Client: The target is a PTS EIIA type-2 domain-containing protein: MKDEFIEKIEVSVTSQREAYHWLASSLYPGEEEKISILMEAFLMREQNGNIQIEEGIILPHIEHELITESKIIILYPQKTIIQWNEAIEQVDLILFVLLSPNETTEKKKKIANFMRCLADERFIQTLKKIRRDKR

The starting nanobody, numbered sequentially, is: QWQLVESGGGLVQAGGSLRLSCTASGFTVSDYPMGWYRQTAGNEREWVAFIYFGSLTDYADSVKGRFTISRDNAKNTVYLQMNSLKPEDTAVYYCAANRYSLYGKKTYWGQGTPVTVSS

In silico complex, binder last:
């Protein structure tokens, strides 16, 4: 089986709401109440601080009880998302980092390593190159 | 505008404890990865411990089980509880915050607080 911890996927989402809805729906298909709760958690994270790490790249990250298995989802919108919110004018790459409150030490280490790698411009450029040529 | 002010360093006997504090201004400590590096004379700064988001922390192998990083959001302060100190922990300890920016990562540093562990 492939490493489920980090998933890379291209998705046709065109807005903040569509992106968060896609993510929440992938975790809880058809469960509208849980979908709504998770979308609110992402929106609250944006209200409490900056999620942009580089031009065109955002890092929505939450620790939430509805996250039963921690994972990283690297989402590539098929088209650049324009005006994600009032402060973020464009999005080409979304790095979702989802942490379960009850996560194992081993998986916490993998998430921490990912977060540390985001400080390395070479790593960021590698993530961008996977999808930039197809746009 | 971002500032980091460390305190709590000093002289302590081996086996003792110290708690370092890092108070931030210009930003909220819970919004960005924060942590500690240390440096001995003639060497590069060594990564020690970081707190990322929620309960997510990480430690250098040399300090695991002895050091604990924590955060008090009401005081906008990050702590490093240092227990079972050894002479090799002697260093200047620097608080660090990683600000992601539109053009890449930028790390902010405090001025450093010296810690000396005597045998």
């Amino acid at each position: 089986m492939k490493d489920e911890f980090i998933e890379k996927i291209e998705v046709s989402v065109t807005s903040q709401r569509e992106a968060y809805h896609w993510l929440a729906s992938s975790l809880y298909p058809g469960e509208e109440e849980k979908i709504s709760i998770l979308m609110e958690a992402f929106l609250m994270r944006e209200q409490n601080g900056n999620i942009q790490i580089e031009e065109g790249i955002i890092l929505p990250h939450i620790e939430h009880e509805l996250i039963t298995e921690s994972k990283i989802i690297i989402l590539y919108p098929q088209k650049t998302i324009i005006q994600w919110n009032e402060a973020i004018e464009q999005v080409d790459l979304i790095l979702f980092v989802l942490l379960s409150p009850n996560e194992t030490t081993e998986k916490k280490k993998k998430i921490a390593n990912f977060m540390r790698c985001l400080a390395d411009e070479r790593f960021i450029q590698t993530l961008k190159k996977i999808r930039r040529d197809k746009r | 505008q971002w500032q980091l002010v460390e305190s709590g360093g000093g002289l302590v006997q081996a086996g003792g404890s110290l708690r370092l504090s890092c108070t931030a201004s210009g930003f909220t400590v819970s919004d960005y990865p924060m942590g500690w590096y240390r440096q001995t004379a003639g060497n590069e700064r060594e990564w020690v411990a970081f707190i990322y988001f929620g309960s997510l922390t990480d430690y250098a192998d040399s300090v695991k089980g002895r050091f604990t990083i924590s955060r008090d959001n009401a005081k906008n302060t990050v702590y490093l509880q240092m227990n079972s100190l050894k002479p090799e922990d002697t260093a200047v300890y620097y608080c660090a915050a990683n600000r992601y920016s539109l053009y890449g990562k930028k790390t902010y540093w405090g001025q450093g607080t010296p810690v000396t562990v005597s045998s």

Consultant: None of these binders has been made or tested, so all structures and binding effects are predictions.

Client: Is the effect of Y52L on affinity positive, negative, or null?

Consultant: Negative, by prediction. Y52, in the binder's CDR2, rests against the target's helical A112 and M115 and hydrogen-bonds to its R116. Leucine lacks both ring and hydroxyl, which may explain the loss, but this candidate has no reliable pose. The starting design remains the template, the best so far.

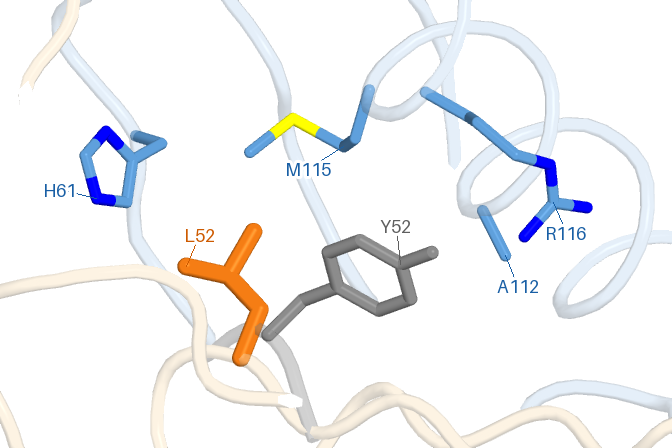
Y52L is overlaid on the earlier pose, with the old side chain gray, the new one orange, and target H61, A112, M115 and R116 blue. Each close-up shows one of several predicted models, with close polar atoms joined by dashes; a bond that most other predictions lack is treated as absent in the text.

Client: Will the target be bound less tightly after S55M?

Consultant: Yes, weaker binding is predicted. In CDR2, S55 hydrogen-bonds to target E63 through both backbone and side chain. Methionine is bulkier and has no hydroxyl to offer the carboxylate, though where it would sit is uncertain.

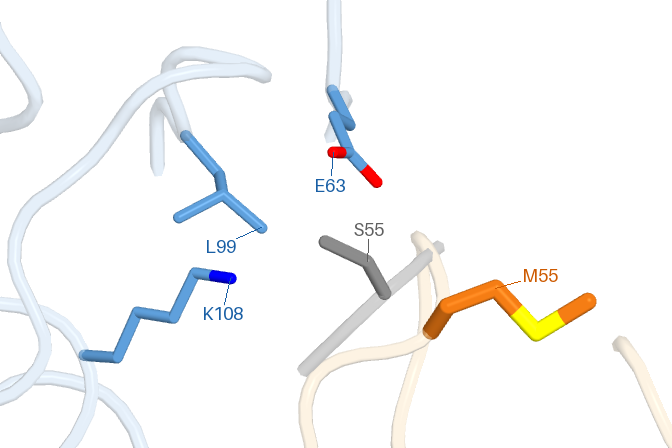
S55M is overlaid on the earlier pose near target E63, L99 and K108.

Client: How should the candidate with Y52V and D58E rank against the template?

Consultant: Below it in predicted binding. Besides removing the tyrosine ring, it lengthens CDR2's D58, which touches target A112 and forms salt bridges with K109 and R116. Glutamate keeps the charge, but no dependable pose emerges, and neither replacement can be blamed alone.

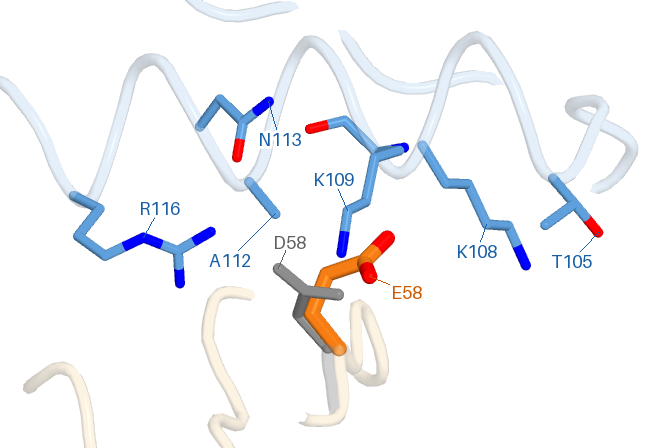
D58E is overlaid on the earlier pose near target K109, A112 and R116.

Client: Is the effect of S101H positive, negative, or null?

Consultant: Positive for predicted affinity, so this becomes the template. Serine and histidine at this CDR3 position both only graze target I53 and E54. Meanwhile, binder Y52 loses its hydrogen bond to target R116, and binder F53 its contact with target I111. The contacts don't explain the gain.

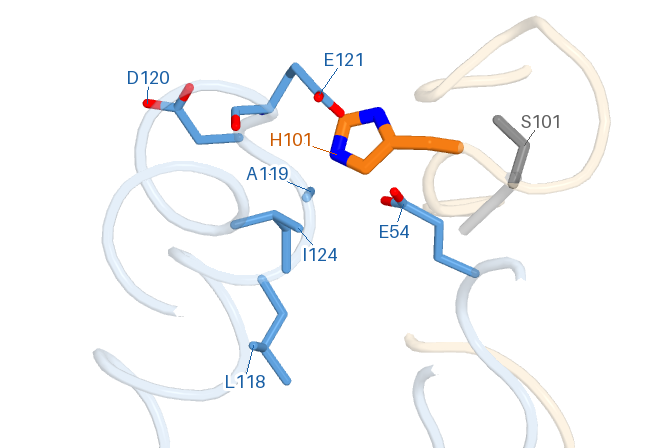
S101H is shown near target E54, L118 and A119, with the old binder overlaid on the new pose.

Client: Will L56I loosen binding?

Consultant: Yes, a looser hold is expected. CDR2's L56 nestles against K108, I111 and A112 on the target helix. Isoleucine is equally hydrophobic but branches nearer the backbone, which might fit less well in this setting. Its placement is unresolved.

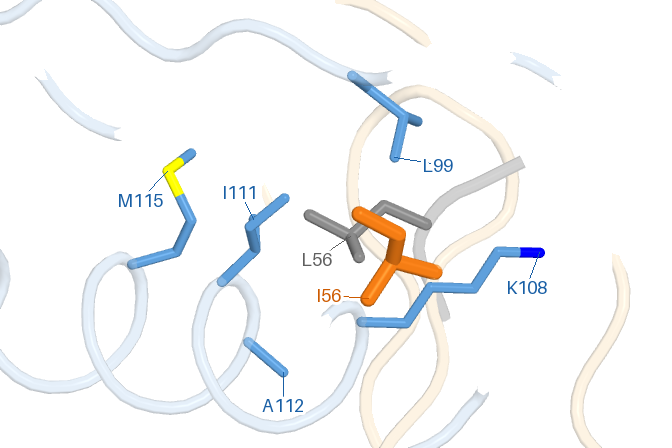
L56I is shown with target K108, I111 and A112.

Client: Where does D31L together with L56I rank?

Consultant: Below the template in modelled binding. D31, in CDR1, only brushes target N48 and G49, while binder L56 lies against the helix. The pair gives no trustworthy pose, and since L56I already loses alone, this says little about D31L.

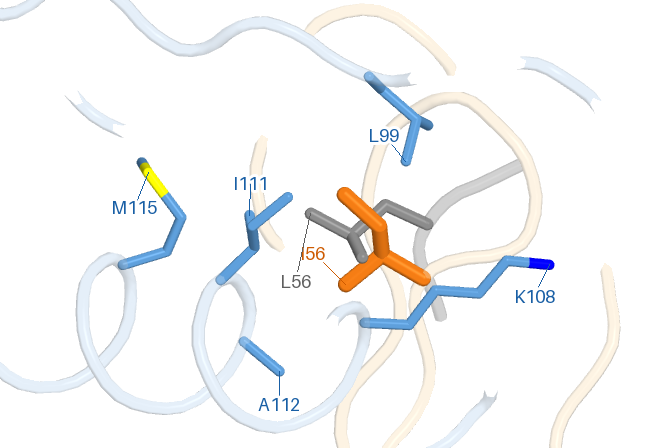
The pair's L56I replacement is shown with target L99, K108, I111 and A112.

Client: Is Y52M positive, negative, or null for affinity?

Consultant: Strongly negative, as computed. The template's Y52 still contacts target A112 and M115, whereas the methionine candidate cannot be placed reliably. With the hydrogen bond already gone, and leucine and valine candidates also losing, I infer that the broad, rigid ring matters.

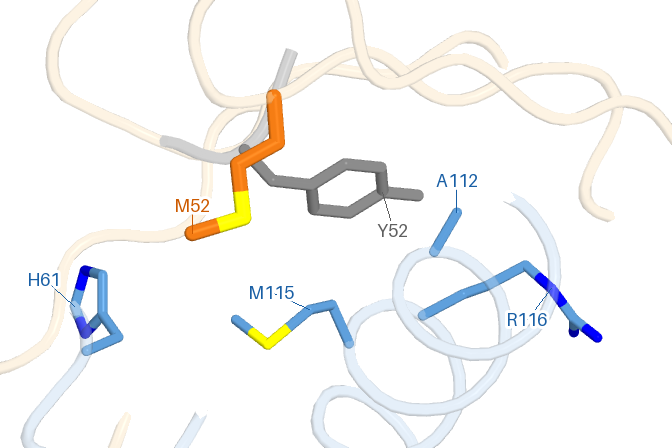
Y52M is shown with target H61, A112, M115 and R116.

Client: Will the target be held less tightly after D58V and Y100N?

Consultant: No, more tightly in the prediction, and both enter the template. The pose shifts. Binder position 58 gives up target A112 and the K109 salt bridge to lean on R116. In CDR3, Y100's packing against target I53 and L118 becomes asparagine's light contact with N50, Q52 and I53. Binder F50 and L56 gain target R116 and L99 respectively, while binder S55 loses its bonds to E63. This comparison cannot divide the credit.

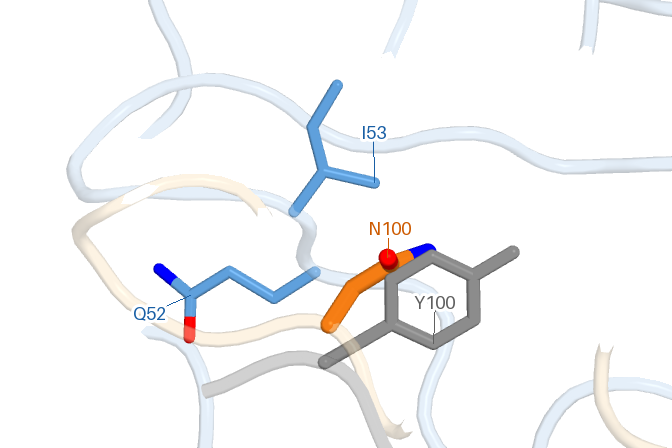
Y100N is shown near target Q52 and I53, with the old binder overlaid on the new pose.

Client: How does the reversal V58D rank?

Consultant: Far below the template in predicted binding, so valine stays. Aspartate makes salt bridges with target K109 and R116, and binder S55 regains E63, but the new contacts of binder F50 and L56 disappear. Nonpolar packing may be worth more in this setting, since charged groups must shed water to pair.

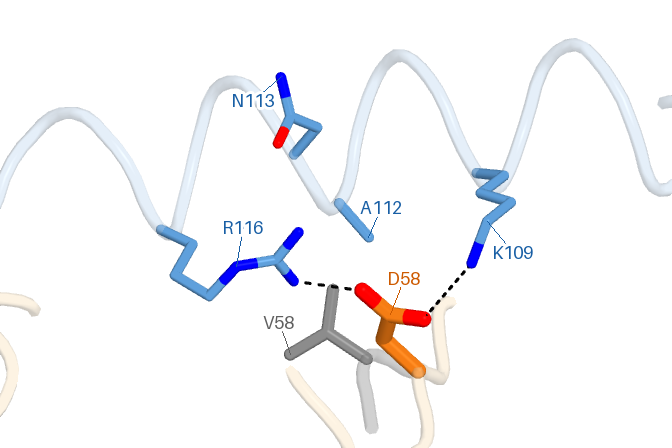
V58D is shown with target K109, A112, N113 and R116.

Client: Is the effect of D31L alone positive, negative, or null?

Consultant: Positive for computed affinity, and it joins the template. Aspartate merely skims the target's helical R45 and N48, whereas leucine packs against both and hydrogen-bonds to R45 through its backbone. Binder Y32 and R99 also gain hydrogen bonds to target N50. Polar side chains have carbon stretches that leucine can cover, which plausibly settles CDR1 here.

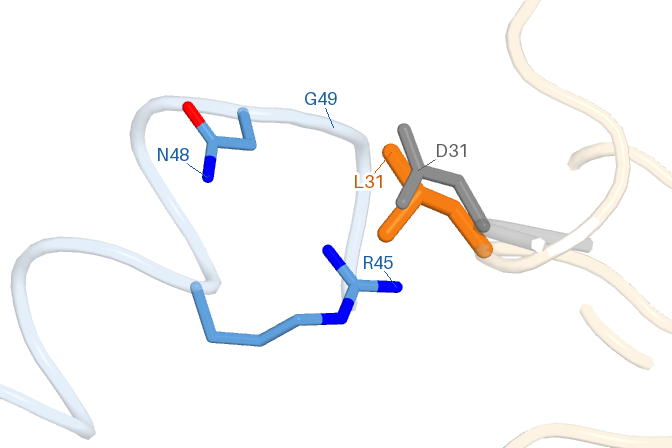
D31L is shown with target R45, N48 and G49.

Client: Will N100S with Y103E weaken binding?

Consultant: No, it is predicted to be about equally tight, and the template stands. Serine loses N100's hydrogen bond to the target's Q52 backbone. Further along CDR3, Y103 lies against target R116 and A119, while glutamate makes a salt bridge with the former and a backbone hydrogen bond with the latter. Binder L102 loses target L118. Gains and losses may cancel.

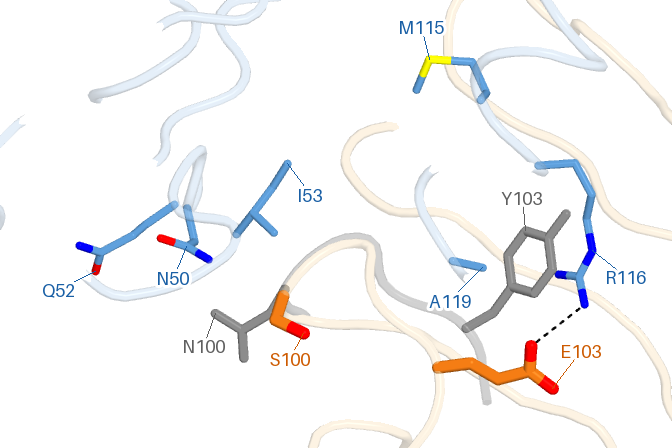
N100S and Y103E are shown with target Q52, I53, R116 and A119.

Client: Where does L56I rank on this template?

Consultant: Below it in expected affinity. Both side chains touch target L99, K108, I111 and A112. Elsewhere, binder V58 loses target A112, and binder H101 trades target I51 for I53. The cost may be indirect, as the local contacts don't explain it.

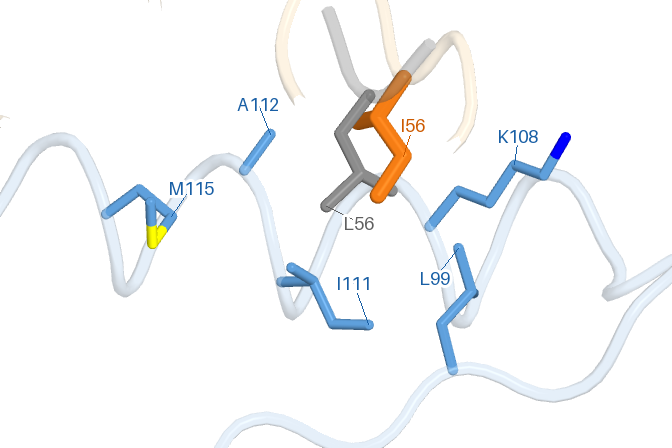
L56I is shown among target L99, K108, I111 and A112.

Client: Is the effect of H101S positive, negative, or null?

Consultant: Sharply negative for predicted affinity. By now H101 hydrogen-bonds to the target's N50 backbone and packs against its I51 and L59. Serine hardly reaches target N50 and Q52, and binder Y32, R99 and L102 lose contacts too. Histidine seems to anchor its neighbours against this target loop.

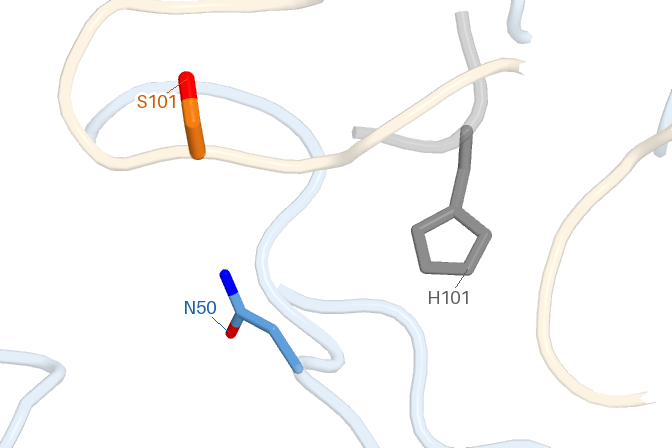
H101S is shown near target N50, with the old binder overlaid on the new pose.

Client: Will the target be bound less tightly after L56I and V58D together?

Consultant: No, tighter binding is predicted, making this the template. I56 keeps leucine's partners, while position 58 exchanges contact with target A112 for a salt bridge with R116. Binder Y52, G54 and H101 gain target H61, K108 and I53 respectively, though binder F53, N100 and Y103 lose contacts. Each replacement loses alone, V58D on an earlier template, so their value apparently depends on the surrounding residues.

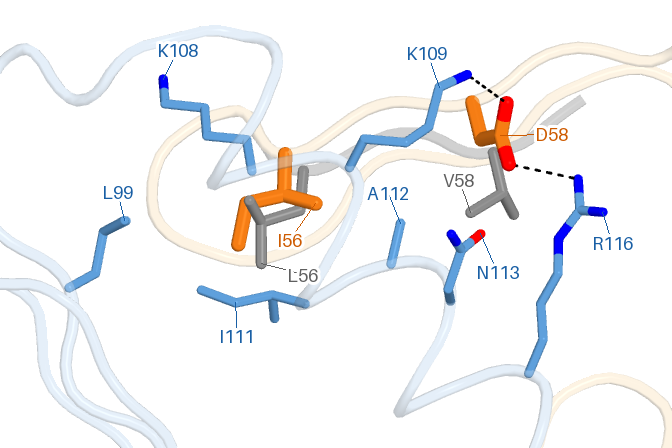
L56I and V58D are shown with target L99, K108, I111, A112 and R116.

Client: How should H101G with L102A rank?

Consultant: Far below the template in modelled binding. Glycine gives up histidine's hydrogen bond and packing, only grazing target I53. L102 covers target I53 and L118, while alanine makes no lasting contact. Trimming both probably uncovers this hydrophobic patch, though their shares cannot be separated.

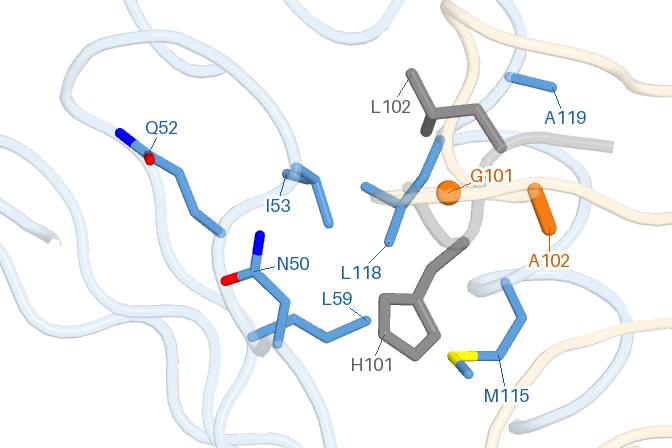
H101G and L102A are shown with target N50, I53, L59 and L118.

Client: Which candidate is best overall?

Consultant: The one carrying D31L, L56I, Y100N and S101H, with position 58 back at aspartate. It has a confidently modelled interface and is predicted to bind far better than the start: QWQLVESGGGLVQAGGSLRLSCTASGFTVSLYPMGWYRQTAGNEREWVAFIYFGSITDYADSVKGRFTISRDNAKNTVYLQMNSLKPEDTAVYYCAANRNHLYGKKTYWGQGTPVTVSS

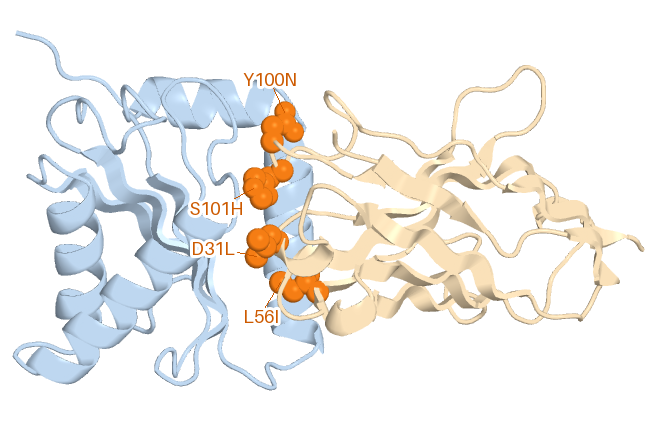
The final complex has the target pale blue and the binder pale orange, with side chains that differ from the start as orange spheres.

Client: What does this target want from a binder?

Consultant: The predictions favor hydrophobic packing supported by hydrogen bonds to backbone. In CDR1, that means leucine at 31 against target R45 and N48. In CDR3, it means histidine at 101, bonding to target N50 and covering I51, I53 and L59, with leucine beside it at 102. Positions 100 and 103 tolerate at least one paired change.

In CDR2, they favor tyrosine at 52 against target H61 and M115. Binder F53, never varied, covers the target's strand residues H61, I62, V97 and L99. Positions 56 and 58 are best chosen together, with isoleucine against the helix and aspartate paired with target R116 ranking highest in the final setting.

They disfavor nonaromatic replacements at 52, small residues at 101, isoleucine at 56 alongside valine at 58, and, in the starting design, methionine at 55. An added salt bridge is no guarantee of better predicted binding.